A nanobody against 4a-hydroxytetrahydrobiopterin dehydratase

The target is 4a-hydroxytetrahydrobiopterin dehydratase from Aliicoccus persicus.

Target sequence: MSVMEQVKKLEDKDWVLKNDDLIVKKFTFENHLDGANFAKKVSVYAEAVIHHPEIRIGYKEVTVGWRTYSEDGLTEKDVAGAKATDRLFKVMF

Starting nanobody, numbered sequentially: QVQLQESGGGLVQAGGSLRLSCAASGSIENIMYTGWYRQAPGKEREQVAGIFDTGGTFYADSVKGRFTISRDNDTVYLQMNSLKPEDTAVYYCAAVILEEGPDAVFPGYWGQGTQVTVSS

Computed backbone of the complex, before any changes:
């Protein structure tokens, strides 16, 4: 299954493709600290696989964006990152 | 908990091939990623190749076209072809898992390393 076929499946999970090189999802939380803690744990994953997303922490919201700057378009690292992000959210909440 | 054991290292002439193995035991069903890393003397450890539980792979630019990562059940392999003296290093495998719980984490587990030496 190609990267883009996998991205299409992620769109069914509320990931949004932007400019063919970024997939983004917003997560909402009952309290602000849950969002901050979630963002930290996404960052722990990122350090472990040496691939880092863009993370924006808003009030009771966290937006996570995966892309690969060194490539032209999305890679397997981005798809795996998005899936790991969803699994982490499900396990935590 | 996961334990990793590397094997397959050795001495080889430039242009030769080696196949590294990373055998995993324990709670391997939760492994999300297995990677090969290498460290040459006096240098920092660098990522070489990786395979995700999705089956997706990646390679460092320095090894693309020469190395192939694959997985068969509990074992991840790194096929190294067209070896160069610059590939000389200790090679490590590492696994990333997701553990359930209120403080869910992605712990990394590392093998002991296997030496690869490529003579010119």
């Amino acid at each position: 299954m190609s990267v883009m076929e996998q991205v299409k499946k992620l769109e069914d999970k509320d990931w949004v493709l932007k400019n063919d090189d970024l997939i983004v999802k917003k997560f909402t939380f009952e309290n602000h600290l849950d969002g901050a803690n979630f963002a930290k744990k996404v960052s722990v994953y990122a350090e472990a696989v040496i691939h880092h997303p863009e993370i924006r922490i808003g009030y009771k919201e966290v937006t996570v964006g995966w892309r690969t700057y060194s490539e032209d378009g999305l890679t397997e690292k981005d798809v795996a990152g998005a899936k790991a992000t969803d699994r982490l959210f499900k396990v935590m909440f | 908990q996961v334990q990793l054991q590397e094997s397959g290292g050795g001495l080889v002439q430039a242009g030769g091939s080696l196949r590294l193995s990373c055998a995993a035991s324990g709670s391997i069903e939760n492994i999300m990623y297995t990677g090969w890393y290498r460290q040459a003397p006096g240098k920092e450890r660098e990522q070489v190749a990786g395979i995700f539980d999705t089956g997706g792979t990646f390679y460092a630019d320095s090894v693309k076209g020469r190395f192939t990562i694959s997985r068969d059940n509990d074992t991840v392999y790194l096929q190294m072809n067209s070896l160069k003296p610059e590939d000389t290093a200790v090679y490590y495998c590492a696994a990333v898992i997701l553990e359930e719980g209120p403080d869910a984490v992605f712990p990394g587990y590392w093998g002991q390393g296997t030496q690869v030496t490529v003579s010119s």

All structures and binding effects here are computed rather than measured.

D to Y at position 53 and V to I at position 96 of the nanobody: keep or toss? Either, as predicted binding is about the same. In CDR2, Y53 rests against the target's R87, replacing a salt bridge, while I96 in CDR3 touches the target's A48 as valine does. The salt bridge appears replaceable. The starting design remains the current lead.

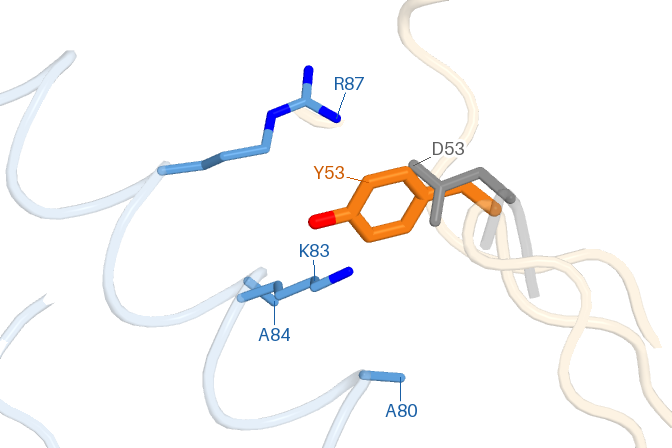
D to Y at position 53, with the old side chain gray, the new one orange, and target residues A80, K83, A84 and R87 blue. Only one of the repeated predictions is pictured each time, with dashes for its possible hydrogen bonds; a bond that most other predictions lack is treated as absent in the text.

Would Y to H at position 33 and F to R at position 58 make the binder better? Probably, yes, and by a large predicted margin. H33 in CDR1 still touches the target's V49, while position 58 in CDR2 moves from the target's K77 to its I50. The binder's M32 and F52 gain contacts with target Y45 and H51 respectively, and its Q47 hydrogen bonds to the backbone of target A48. The fit around this loop seems better, though neither substitution can take sole credit. Both carry forward.

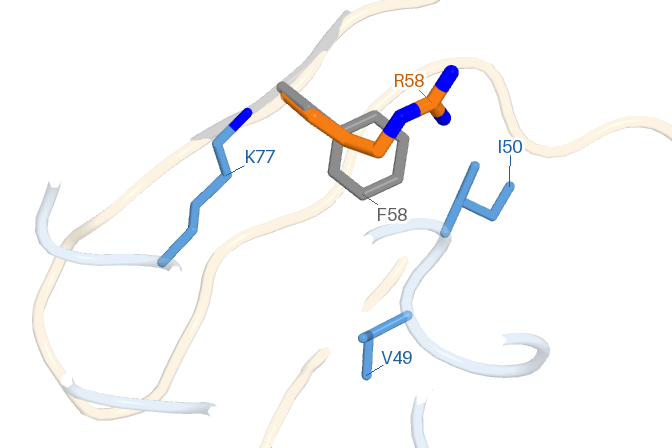
F to R at position 58 near target V49, I50 and K77, with the old binder laid onto the new pose.

Does G to Y at position 101 make the nanobody bind more tightly or more loosely than the current lead? Neither; it is expected to bind about as well. This CDR3 glycine only grazes the target's V91, and tyrosine only grazes its K41, so the ring seems to find little to hold. Glycine stays.

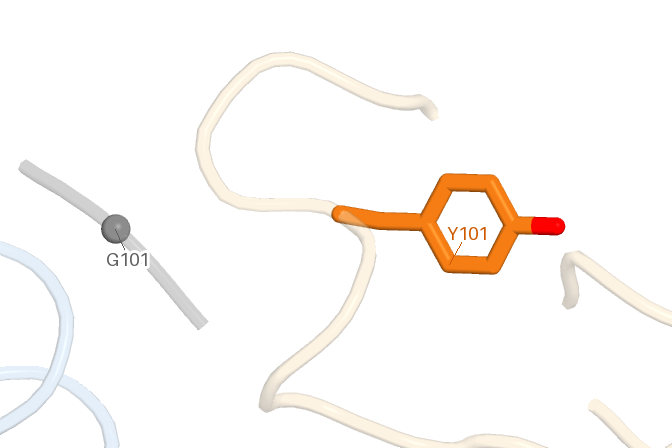
G to Y at position 101, with the old binder laid onto the new pose and no target residue close enough to draw.

Is predicted binding lower or higher after G to R at position 108? Higher. Glycine makes no lasting contact from this CDR3 position, whereas arginine reaches the target's A48. Its long side chain plausibly covers the small alanine, outweighing a lost contact between the binder's F106 and the target's V44. R108 joins the current lead.

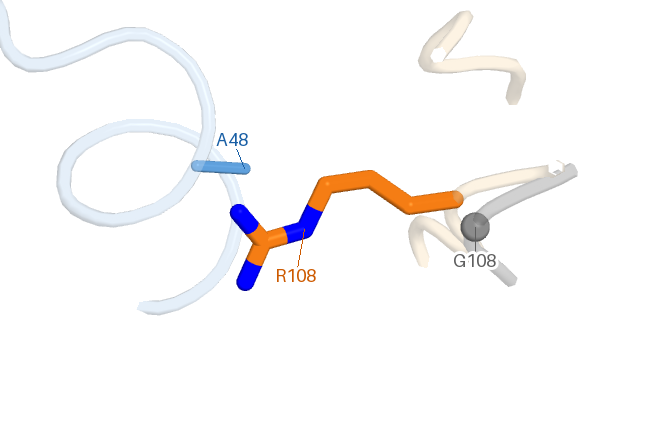
G to R at position 108, with target A48.

F to L at position 106: keep or toss? Toss; predicted binding worsens. Leucine keeps this CDR3 position's contacts with the target's Y45 and L88 and even adds V44. The contacts alone don't explain the loss, though a flat aromatic ring may suit this hydrophobic patch better.

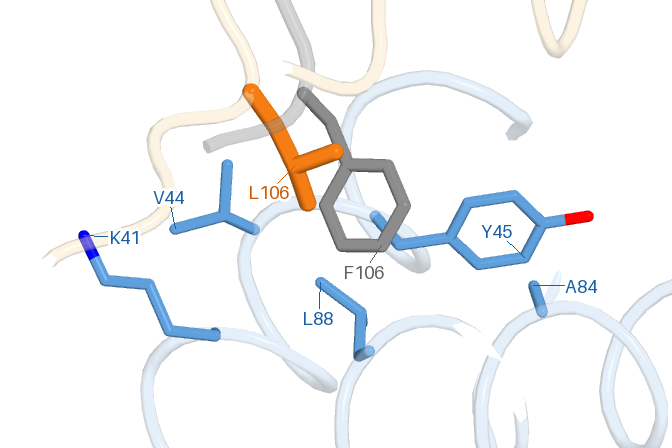
F to L at position 106, with target K41, V44, Y45, A84 and L88.

Would H to R at position 33 and D to N at position 53 improve the binder? Probably not; it looks far worse, with no reliable bound structure predicted. In the current lead, H33 lies against the target's V49, while D53 now just brushes its A80 and K83. A long, charged arginine may fit poorly beside valine, but the two effects can't be separated.

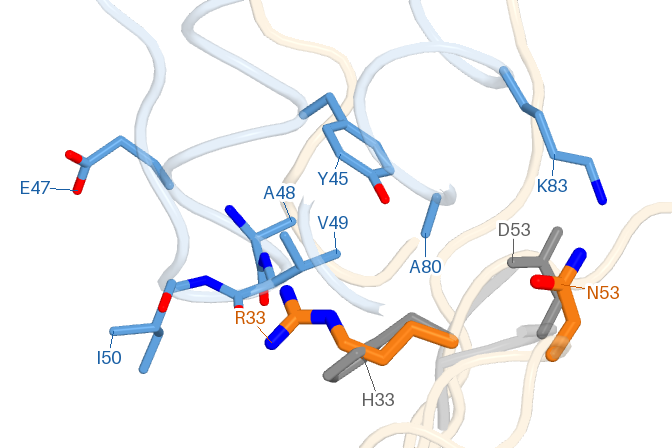
H to R at position 33 and D to N at position 53, laid onto the earlier pose near target V49, A80 and K83.

Does the variant with L to Y at position 98 and R to S at position 108 bind more tightly or more loosely? Far more loosely, by prediction, and its placement is uncertain. L98 in CDR3 sits against the target's R87, L88 and V91, where tyrosine may be too bulky. Serine also removes the arginine that helped beside target A48.

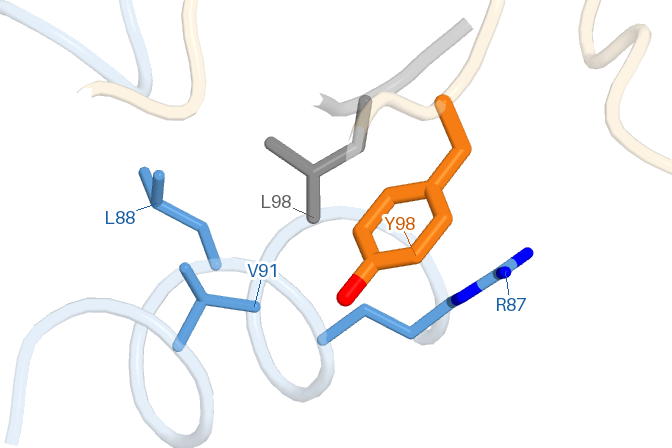
L to Y at position 98, with target R87, L88 and V91.

Is computed binding lower or higher after G to H at position 56 and R to W at position 58? Much lower, with no dependable pose. In the current lead, G56 in CDR2 skims the target's E76 and K77, and R58 leans on its I50. The added rings may crowd this region.

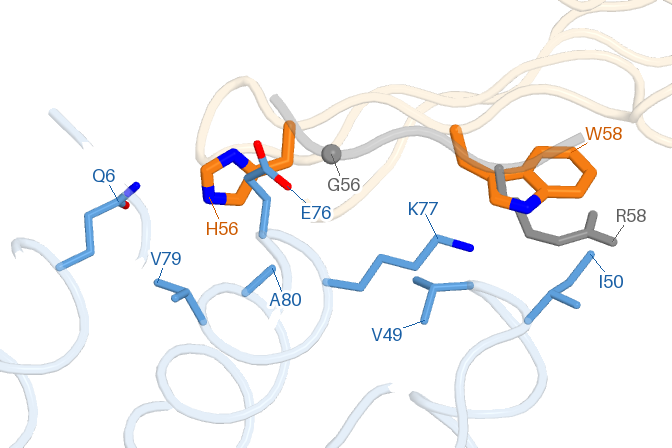
G to H at position 56 and R to W at position 58, with target residues including I50, E76 and K77.

L to M at position 98: keep or toss? Toss; modelled binding worsens. Methionine meets the same target residues, R87, L88 and V91, so no lost contact explains it. Both side chains are hydrophobic, which suggests that leucine's branched, less flexible shape matters.

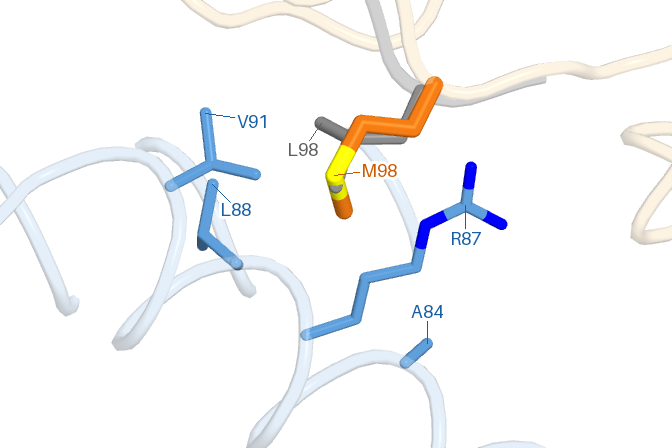
L to M at position 98, with target A84, R87, L88 and V91.

Would G to D at position 56 and A to G at position 104 help? Probably not; the prediction is far worse and gives no clear binding mode. Aspartate would put a negative charge near the target's acidic E76. Glycine could loosen CDR3 where the A104 backbone hydrogen bonds to the target's K41. Either might be responsible.

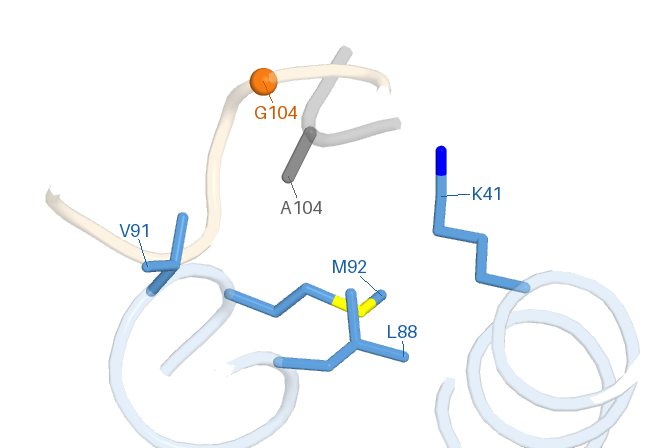
A to G at position 104, laid onto the earlier pose near target K41, L88, V91 and M92.

With T to N at position 54 and L to S at position 98, is the grip tighter or looser? It is predicted to be much looser, without a trustworthy complex. In the current lead, T54 in CDR2 hydrogen bonds to the backbone of target E76 and nestles against that residue, V79 and A80. Asparagine may spoil this fit, while serine gives up leucine's hydrophobic bulk.

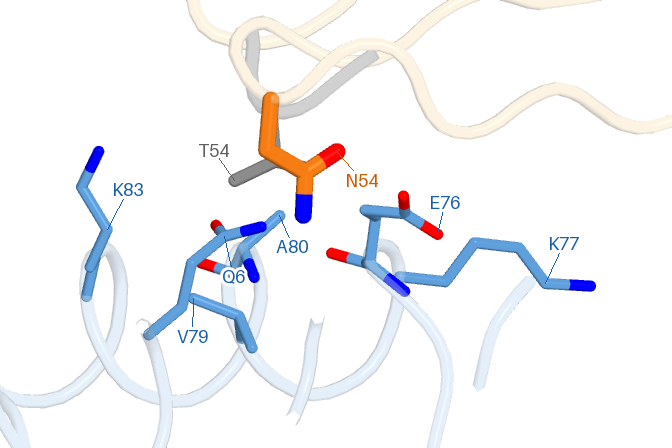
T to N at position 54, laid onto the earlier pose near target E76, V79 and A80.

Is expected binding lower or higher after T to H at position 54 alone? Far lower, and the nanobody cannot be placed with confidence. Threonine offers a hydroxyl and a methyl group in little space, which seems to suit the target's E76 backbone and neighboring V79 and A80. Histidine is probably too large.

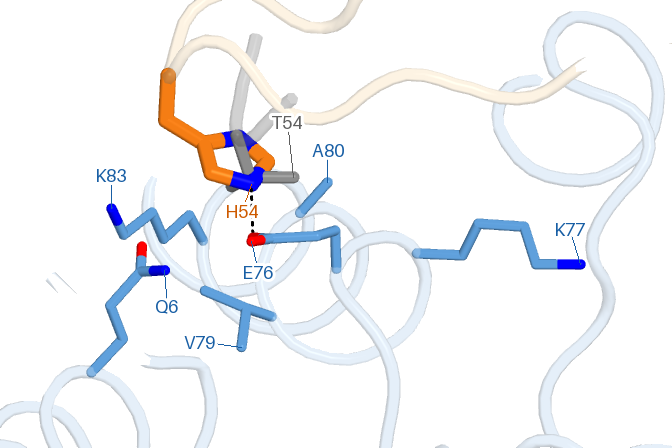
T to H at position 54, with target residues including E76, V79 and A80.

L to N at position 98: keep or toss? Toss; predicted binding worsens sharply, and no convincing pose emerges. Asparagine is close to leucine in size but polar, suggesting that the target's L88, V91 and the hydrocarbon stem of R87 need a nonpolar partner.

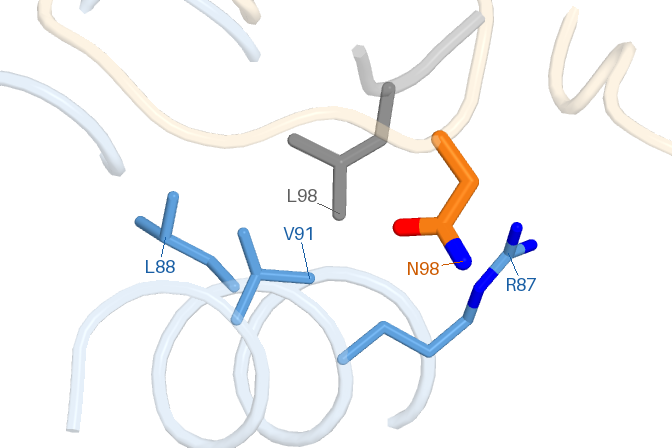
L to N at position 98, laid onto the earlier pose near target R87, L88 and V91.

Would R to P at position 58 make the binder better? Probably not; it looks far worse in the model. Proline touches the target's K77 instead of I50, and the contacts that the binder's M32, Q47 and F52 gained earlier disappear. New hydrogen bonds from its N30 and R108 apparently don't compensate. Proline may lack the reach for target I50, or distort the binder's backbone.

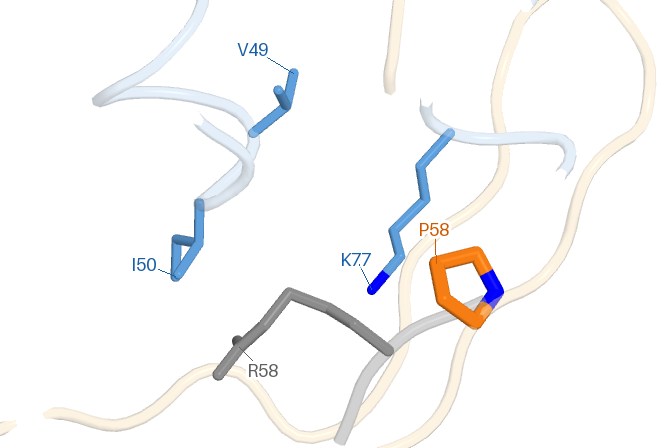
R to P at position 58, with target V49, I50 and K77.

Do G to Y at position 56 and A to S at position 104 tighten or loosen binding? They are predicted to loosen it greatly, leaving the pose unresolved. Tyrosine may lack room beside the target's E76 and K77, and serine may disturb the backbone bond to its K41. Glycine could matter at position 56, but these paired substitutions don't isolate it.

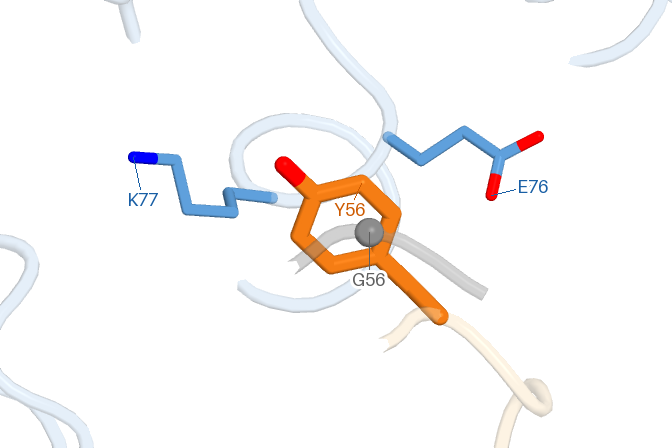
G to Y at position 56, with target E76 and K77.

Is modelled binding lower or higher after D to S at position 53 and L to F at position 98? Much lower. Serine loses aspartate's faint touch on the target's A80 and K83. Phenylalanine keeps target R87 and V91 but loses L88, hinting that a ring cannot settle against this helix as leucine does, though both substitutions may contribute.

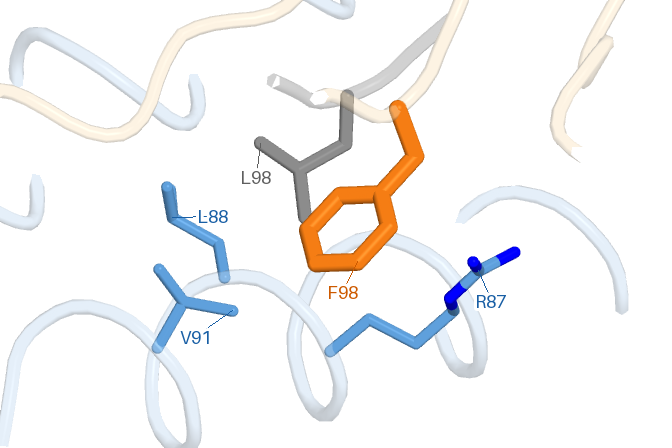
L to F at position 98, with target R87, L88 and V91.

F to Y at position 52: keep or toss? Toss; computed binding is far worse, with no credible complex. F52 in CDR2 sits among the target's V49, H51, K77 and A80. Tyrosine adds only a hydroxyl, so this site probably lacks the room or a hydrogen bond partner for it.

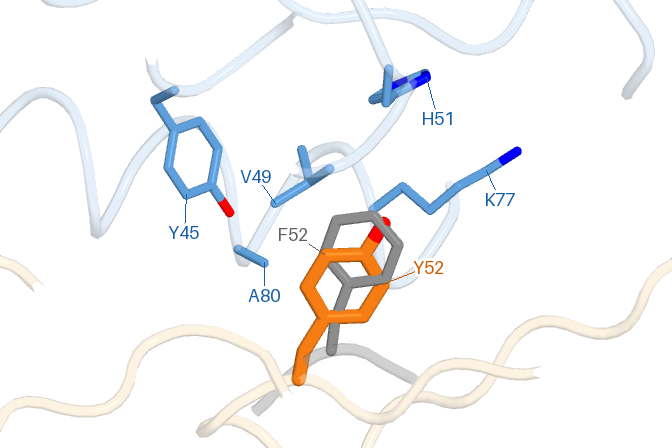
F to Y at position 52, with target Y45, V49, H51, K77 and A80.

Would P to V at position 107 make the binder better? Probably, yes; predicted binding improves. Neither residue keeps in steady touch with the target, but the neighboring F106 gains contacts with target K41 and A84, and the binder's framework Y37 hydrogen bonds to the backbone of target A48. Removing proline's constraint may let CDR3 settle more closely. V107 is kept.

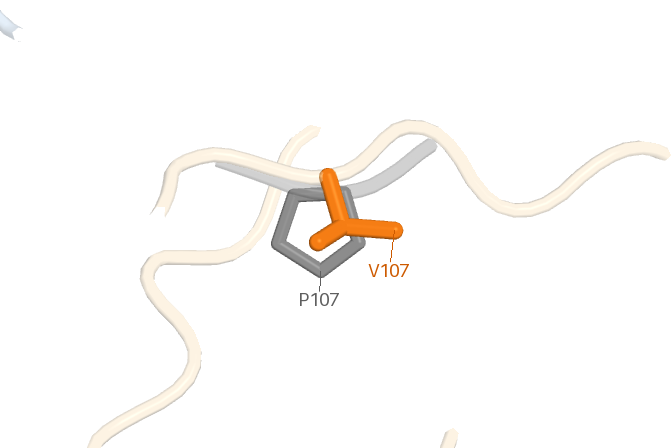
P to V at position 107, with no target residue close enough to draw.

The best design overall carries H33, R58, V107 and R108. It is predicted to bind far better than the start, with a confidently modelled interface.

Final sequence: QVQLQESGGGLVQAGGSLRLSCAASGSIENIMHTGWYRQAPGKEREQVAGIFDTGGTRYADSVKGRFTISRDNDTVYLQMNSLKPEDTAVYYCAAVILEEGPDAVFVRYWGQGTQVTVSS

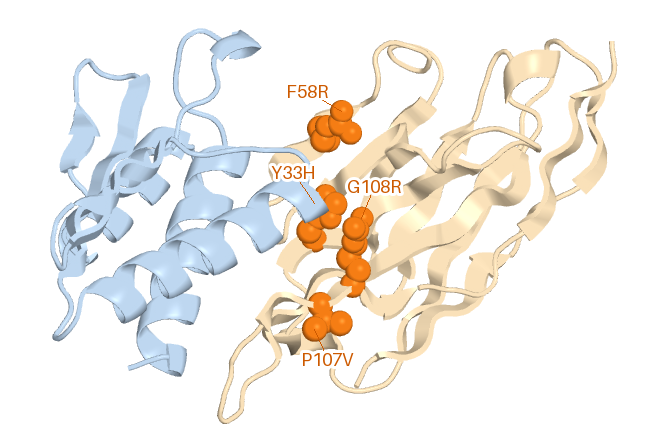
The final complex, with the target pale blue, the binder pale orange and side chains that differ from the start as orange spheres.

The predictions favor a binder that meets this target's helices with well-fitted hydrophobic side chains: leucine at position 98 against target R87, L88 and V91, phenylalanine at 106 against target Y45 and L88, and phenylalanine at 52 between target V49 and A80. They favor a compact threonine at 54 to bond with the target's E76 backbone. Along target A48 to I50, they prefer arginine at 108 and the pairing of histidine at 33 with arginine at 58, while valine at 107 seems to help indirectly.

They disfavor a polar or more flexible residue at binder position 98, leucine at 106, an added hydroxyl at 52, histidine at 54 and proline at 58. Aromatic rings at 98 and replacements for G56 or A104 also look risky, though that evidence comes only from paired substitutions.